Substitutions in a nanobody against CT1832

The target was CT1832, a UPF0235 family protein from Chlorobaculum tepidum.

Target sequence: MSPISQKGEAVCLSVRVQPRSSKSGVAGMYGEQLKICLKSAPVDNAANKECCELLAKALGVPRSSVSVMKGASSRSKVLKVEGVTPAAVREALVGMLGDEAEAGA

Starting nanobody: QVQLVESGGGLVQPGGSLRLSCAASGFTLDDWYMNWVRQPPGKGLEWVSDISFDGSTTTYADSVEGRFTIIRDNDKKMVYLQMTSLKTEDTAVYYCARGLGPLPGEAFLARLGYEGQGTQVTVSS

Predicted complex (target, then binder):
């Protein structure tokens, strides 16, 4: 199942933060969640900022369109992205969503 | 209307230096990751470099790392590419671009021309 869902006019992404210092960015799947690796990871404001910035970079969207919706103090988070469709998100993350990636169909 | 105006290109000998400028208007520059991409003659688009929203993180293609430096000035709405030790392989039209994400498909290539015209860099003896 996709970590991607639509909520109103926004897309929600279920993500798992991996606090690994040698790798930064969107890094495939962790179960049914999108894995995001952070360089440095106290789980709070700094991690949430880095997570949103990495997702905004990966999706090619403005930073202000990405926010933490749930799990601000957890490794399992839900991020909200405004101004995109689920299809656009899947296309932008091609190769990161594993074999169920929509761009492969 | 979003506009990105590239300038600073020209003819330069191998080993030379150039500084490209990109003037941004019609959007909030510091809300975007910014990129330099280039199109060599008769070839597809190549990503060159990107720079984070506040300039704190930069990344480079292997072919330019150590020779090129991307810089942004959000207050002046400018992005720069400082190029040194230029090689003939660096000959291309250079574009600055906002929000690439993963490398672009054909639709993005078409939109690249809407936001900016690019600046020609020619490295030749």
């Amino acid at each position: 199942m996709s970590p991607i869902s639509q909520k109103g006019e926004a897309v929600c992404l279920s993500v798992r933060v991996q606090p690994r210092s040698s790798k930064s960015g969107v890094a495939g799947m962790y179960g049914e969640q999108l894995k995001i690796c952070l360089k440095s990871a106290p789980v709070d404001n700094a991690a949430n900022k880095e997570c949103c910035e990495l997702l905004a970079k990966a999706l090619g969207v403005p930073r202000s369109s990405v926010s933490v919706m749930k799990g601000a103090s957890s490794r399992s988070k839900v991020l909200k992205v405004e101004g995109v469709t689920p299809a656009a998100v899947r296309e932008a993350l091609v190769g990161m969503l594993g074999d169920e990636a929509e761009a492969g169909a | 209307q979003v506009q990105l105006v590239e300038s600073g290109g020209g003819l330069v000998q191998p080993g030379g230096s150039l500084r490209l400028s990109c003037a941004a208007s019609g959007f909030t520059l510091d809300d975007w990751y910014m990129n330099w991409v280039r199109q060599p003659p008769g070839k597809g688009l190549e990503w060159v470099s990107d720079i984070s929203f506040d300039g704190s993180t930069t990344t480079y293609a292997d072919s330019v790392e150590g020779r090129f430096t991307i810089i942004r000035d959000n207050d002046k709405k400018m992005v720069y590419l400082q190029m040194t030790s230029l090689k003939t392989e660096d000959t291309a039209v250079y574009y600055c671009a906002r929000g690439l994400g993963p490398l672009p498909g054909e639709a993005f290539l078409a939109r690249l021309g809407y936001e900016g015209q690019g600046t020609q860099v020619t490295v030749s003896s």

The site comprised target residues E53 to S64, where the G60–P62 loop joined helical segments, and a neighbouring patch around E91, A92 and V94. All structures and outcomes here were computed, not measured. Numbering is sequential along each chain, without an antibody scheme.

Initially, binder D31 in CDR1 lay against target P62 and S64, hydrogen bonding to the R63 and S64 backbone and the S64 side chain. Binder W32 rested on target V61 and P62. Target K57 met binder Y33 and formed a salt bridge with D50 of CDR2. Binder F53 covered target E53 and R63, and binder P102 touched target A92. Each mutant was made from the best design so far, the parent sequence, and substitutions always name binder residues.

D31→Y + G99→Q was predicted to bind far worse. The mutant had no reliable placement, so its new contacts were unknown. Tyrosine probably could not reproduce the aspartate's hydrogen bonds, though glutamine may also have crowded target G60, which the glycine had grazed.

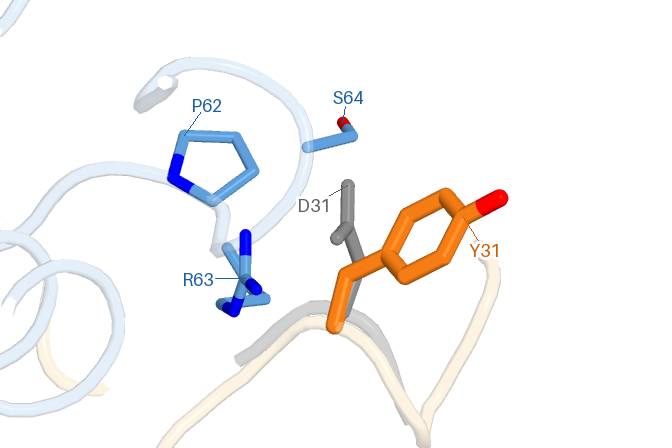
D31→Y with target P62, R63 and S64, showing the old side chain in gray, the new in orange and target residues in blue. Dashes in these pictures mark polar contacts in a single prediction; only those that persist from model to model count as bonds in the text.

D31→M + W32→H + P102→L gave a large predicted loss, again without a dependable pose. Methionine lacks aspartate's carboxylate, histidine offers target V61 and P62 less surface than tryptophan, and the proline against target A92 was gone.

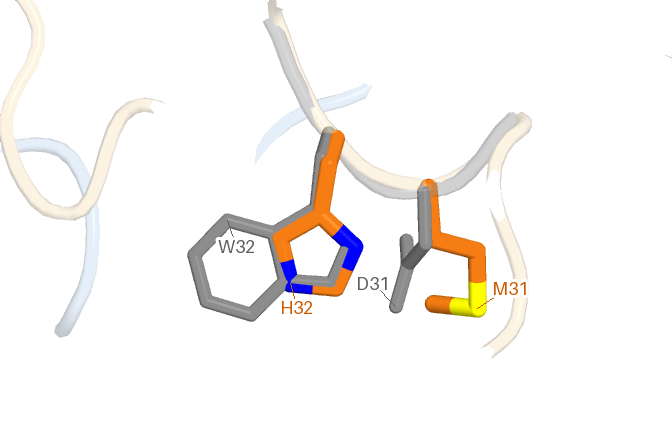
D31→M + W32→H, with the parent overlaid on the new pose and no target residue within drawing range.

T59→S + G101→W came out behind in the prediction. Binder T59 had only brushed target K57, while G101 lay lightly along target K57 to G60. The new pose was uncertain, but an indole may have been too bulky there.

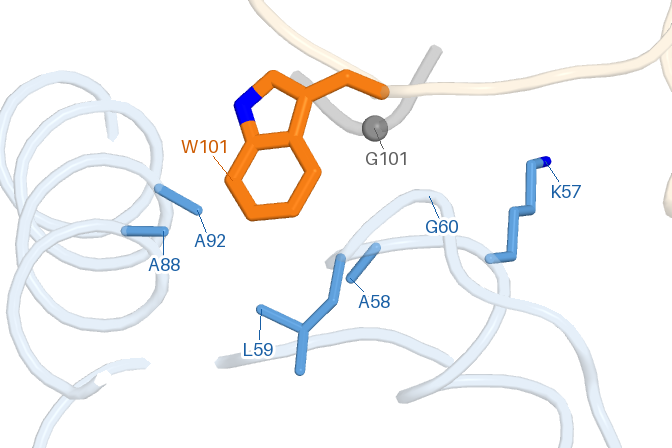
G101→W with target K57 to G60, A88 and A92.

With D50→Y + L100→N, the modelled interaction got much weaker, and no clear pose emerged. Binder L100 had scarcely reached target G60, so removing the charge paired with target K57 seemed the likelier cause.

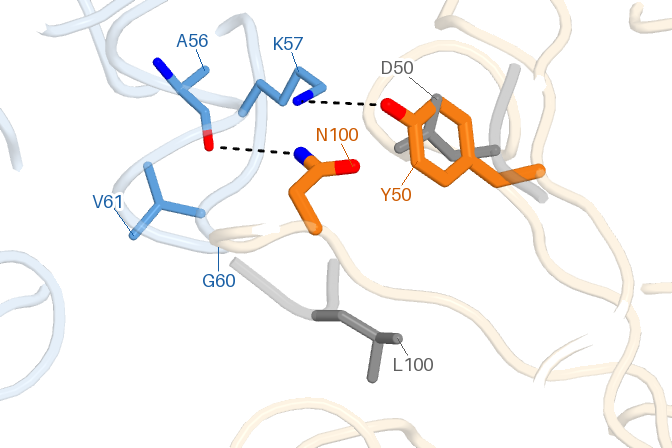
D50→Y + L100→N with target A56, K57, G60 and V61.

Y33→V + L100→G was predicted to bind better and became the parent sequence. Valine still packed against target K57, and glycine skimmed target K57 and G60. A small hydrophobic group apparently sufficed beside the lysine's hydrocarbon stem, although such similar contacts did not explain the gain.

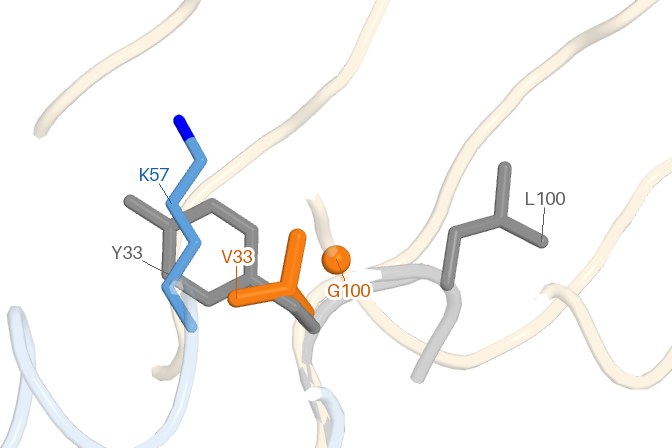
Y33→V + L100→G with target K57.

P102→T + L103→Y + F108→W left the prediction essentially unchanged and was not kept. None of these positions held a steady contact in the parent. Threonine now met target K57 and tyrosine met target V94 and G95, while binder G100 and R111 hydrogen bonded to the target backbone. Added contacts thus did not guarantee a gain.

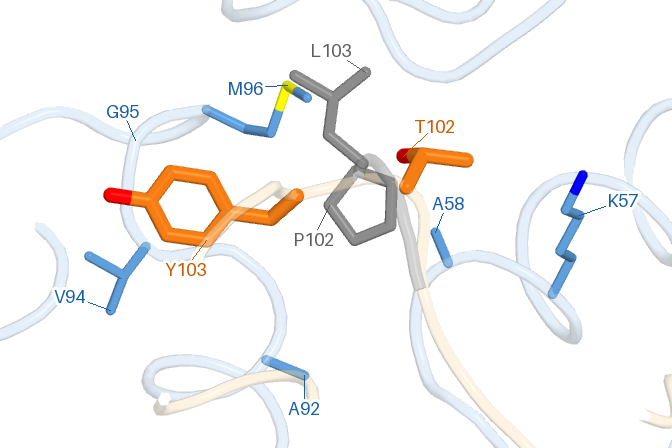
P102→T + L103→Y, parent overlaid, with target K57, A58, A92 and V94 to M96.

F53→N + G101→Q was predicted to destabilize the complex greatly, leaving its geometry unresolved. The phenyl ring had lain against target E53 and R63, whose long side chains offer nonpolar surface that asparagine would cover poorly. Glutamine may also have disturbed the backbone hydrogen bond between binder G101 and target K57.

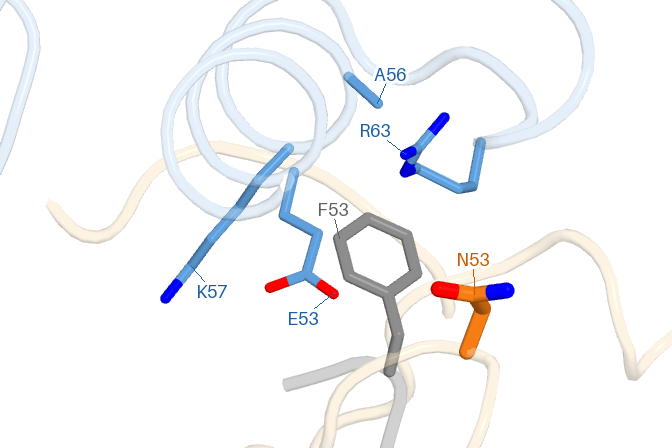
F53→N with target E53, A56, K57 and R63.

L29→F + F108→W came out level in the prediction, so the parent stayed. Neither position engaged the target steadily before or after, and new packing of binder P102 and A107 against target G95 brought no evident benefit.

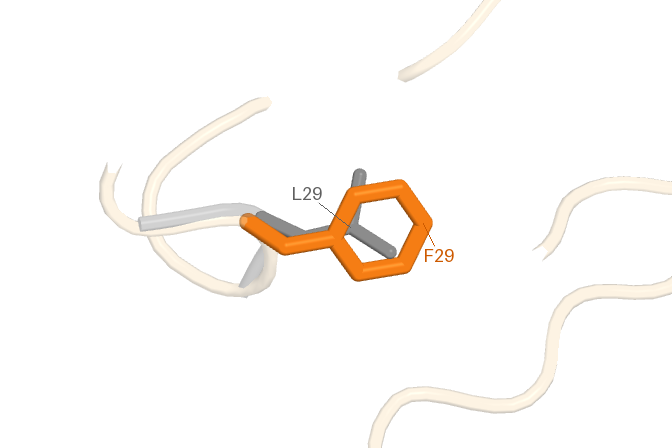
L29→F, with no target residue near enough to draw.

D31→F + T59→Q fell far behind in the prediction and could not be placed reliably. Binder T59 had no lasting contact in this parent, which pointed toward D31, since a phenyl ring cannot accept the hydrogen bonds offered around target R63 and S64.

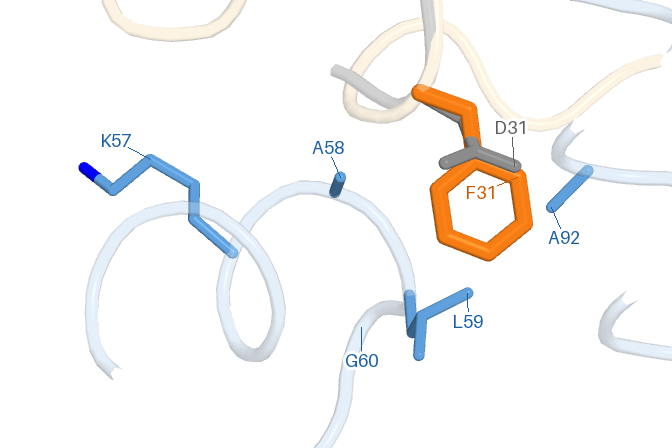
D31→F, parent overlaid, with target K57 to G60 and A92.

L29→F + P104→R + F108→W made no appreciable predicted difference and was set aside. Previously out of contact, position 104 now hydrogen bonded through its backbone to target D99, and position 108 grazed target K57 and A58. Binder A107 and R111 also reached target E91 and L59, respectively, without net advantage.

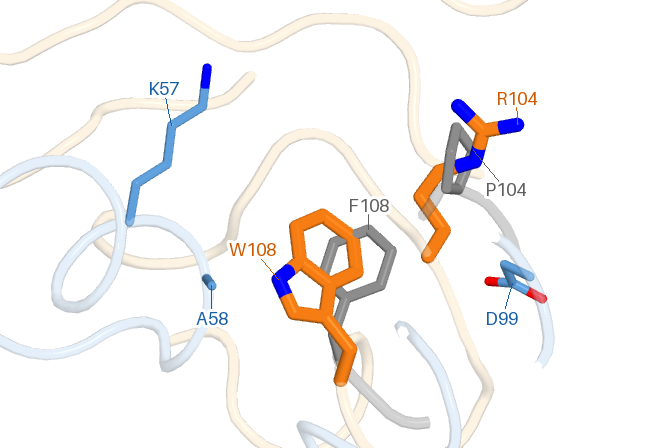
P104→R + F108→W, parent overlaid, with target K57, A58 and D99.

D31→V + G100→L + G101→W made the modelled interaction much weaker, with no trustworthy pose. Valine removed the hydrogen-bonding carboxylate, and tryptophan added bulk where glycine had bonded to the backbone of target K57. Either could have been costly.

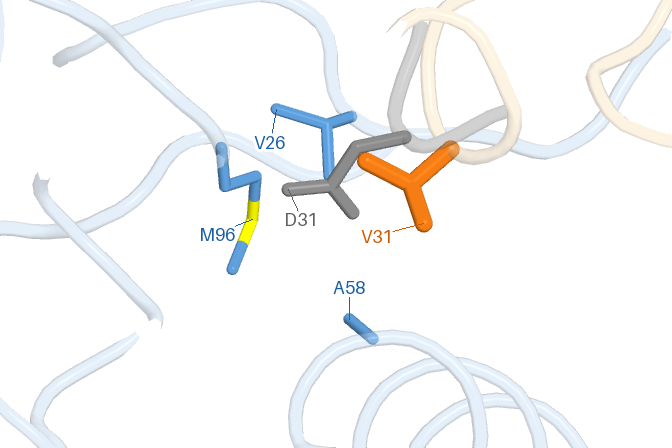
D31→V, parent overlaid, with target V26, A58 and M96.

G100→L + P102→T + F108→W produced a predicted gain and became the parent sequence. Threonine hydrogen bonded to the backbone of target A58 and A92, where proline had made no steady contact, perhaps tying the binder to both helices. The restored leucine brushed target G60, and tryptophan stayed out of contact. Because T102 and W108 had earlier been neutral alongside binder G100 and Y103, the benefit appeared to depend on context.

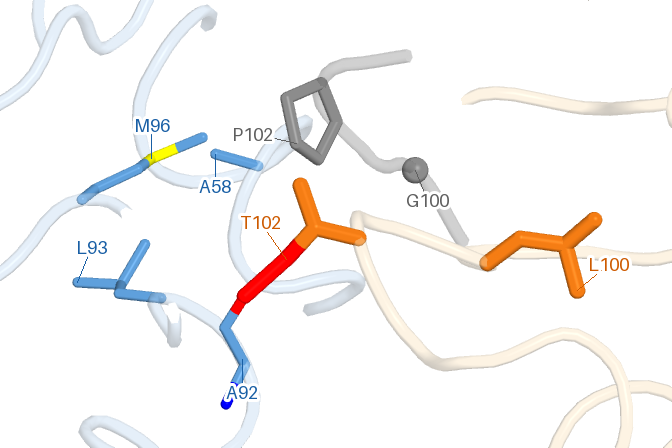
G100→L + P102→T, parent overlaid, with target A58, A92, L93 and M96.

For D31→Y + G99→L, the predicted loss was large and the pose undetermined. As in the first mutant, the aspartate facing target R63 and S64 was removed together with the glycine beside target G60, so their effects could not be separated.

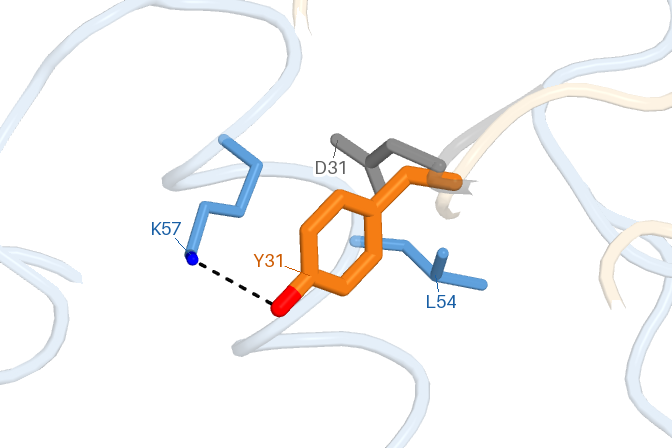
D31→Y, parent overlaid, with target L54 and K57.

G101→V + T102→I was predicted to stabilize the complex and was carried forward as the parent sequence. Where glycine had only skimmed the surface, valine packed against target L59 and A92, and binder L109 gained contact with target E91. Isoleucine lost the threonine's hydrogen bonds and made no steady contact. Compact hydrophobic packing plausibly outweighed that loss, though neither substitution was tested alone.

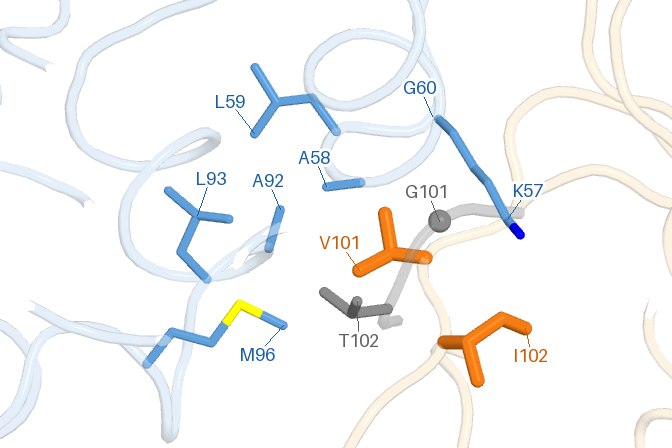
G101→V + T102→I with target K57 to G60, A92, L93 and M96.

D50→G + F53→M was predicted to bind much worse and had no settled placement. Glycine could not form the salt bridge to target K57, and flexible methionine may have been a poor replacement for the flat ring against target E53 and R63.

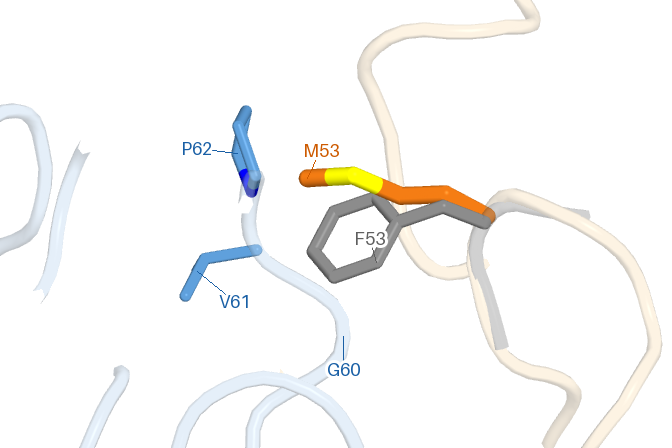
F53→M, parent overlaid, with target G60, V61 and P62.

L100→Y + V101→W came out far behind in the prediction. Leucine had lightly touched target K57 and G60, while valine had fitted against target L59 and A92. The new contacts were uncertain, but the aromatic rings probably needed more room than this surface allowed.

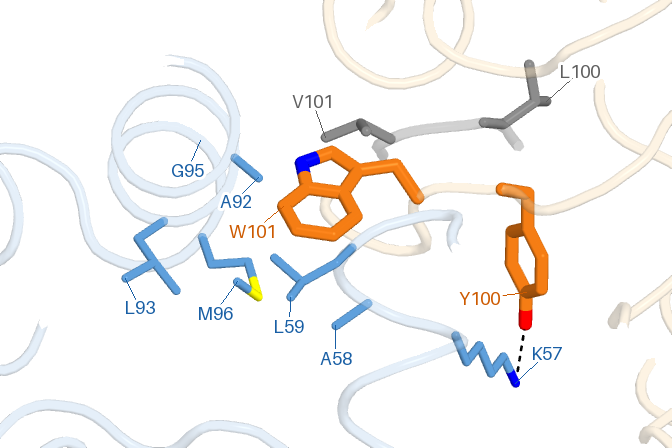
L100→Y + V101→W with target K57 to L59, A92, L93, G95 and M96.

V33→D + V101→W brought a large predicted loss, with no credible pose. Aspartate might seem a good partner for target K57, but that lysine already paired with binder D50, and valine had supplied nonpolar packing. Tryptophan at 101, present in other losing mutants, could equally have been responsible.

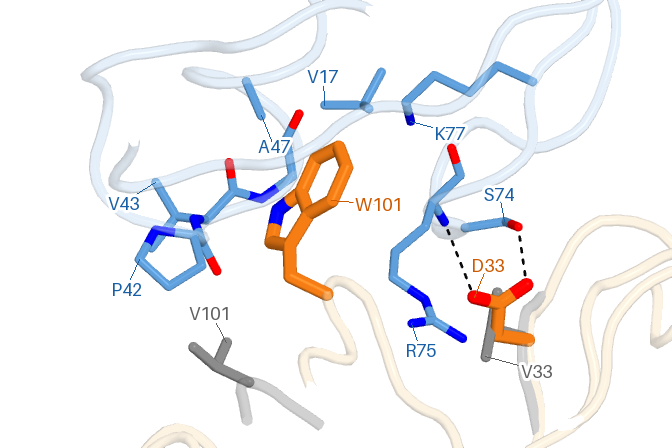
V33→D + V101→W, parent overlaid, with target residues including V17, P42 to D44, R75 and K77.

With T28→E + L29→F + G105→D, the modelled interaction got far weaker. None of these positions held a steady contact before or after. Binder L103 replaced L109 against target E91, and binder F53 gained target A56, but these shifts did not explain so large a loss.

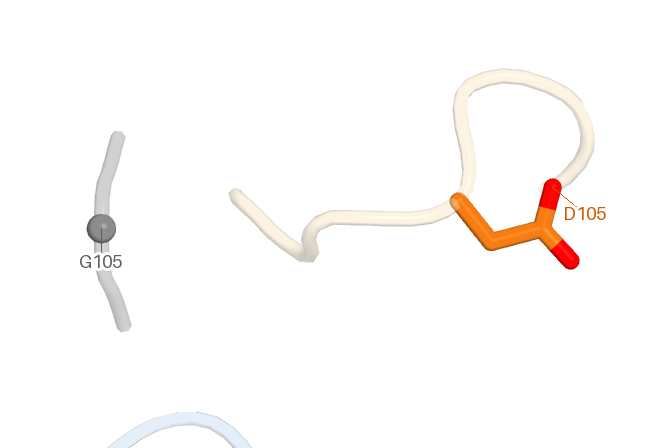
G105→D, parent overlaid, with no target residue close enough to show.

The best design was therefore the mutant produced by G101→V + T102→I. It differed from the start by Y33→V + G101→V + P102→I + F108→W and was predicted to bind far better, with a confidently modelled interface.

Final sequence: QVQLVESGGGLVQPGGSLRLSCAASGFTLDDWVMNWVRQPPGKGLEWVSDISFDGSTTTYADSVEGRFTIIRDNDKKMVYLQMTSLKTEDTAVYYCARGLVILPGEAWLARLGYEGQGTQVTVSS

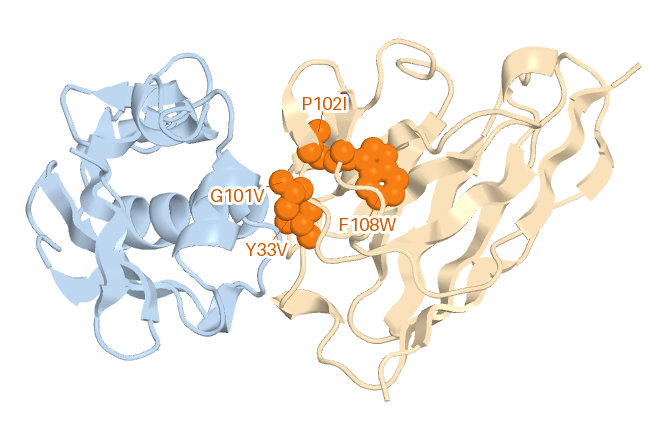
The final complex, with the target pale blue, the binder pale orange and side chains that differ from the start as orange spheres.

The predictions favored a binder that kept its CDR1 and CDR2 anchors: aspartate at 31 to hydrogen bond with target R63 and S64, aspartate at 50 to pair with target K57, tryptophan at 32 over target V61 and P62, and phenylalanine at 53 against target E53 and R63. Around these they favored compact hydrophobic side chains, with valine at 33 against target K57 and valine at 101 against target L59 and A92, while binder L109 rested on target E91.

They disfavored every mutant that replaced binder D31, W32, D50 or F53, enlarged G99, or put tryptophan or glutamine at 101, and they gave little reward for extra contacts around target V94, G95 and D99. Since substitutions always came in groups, these preferences for individual positions remained inferences.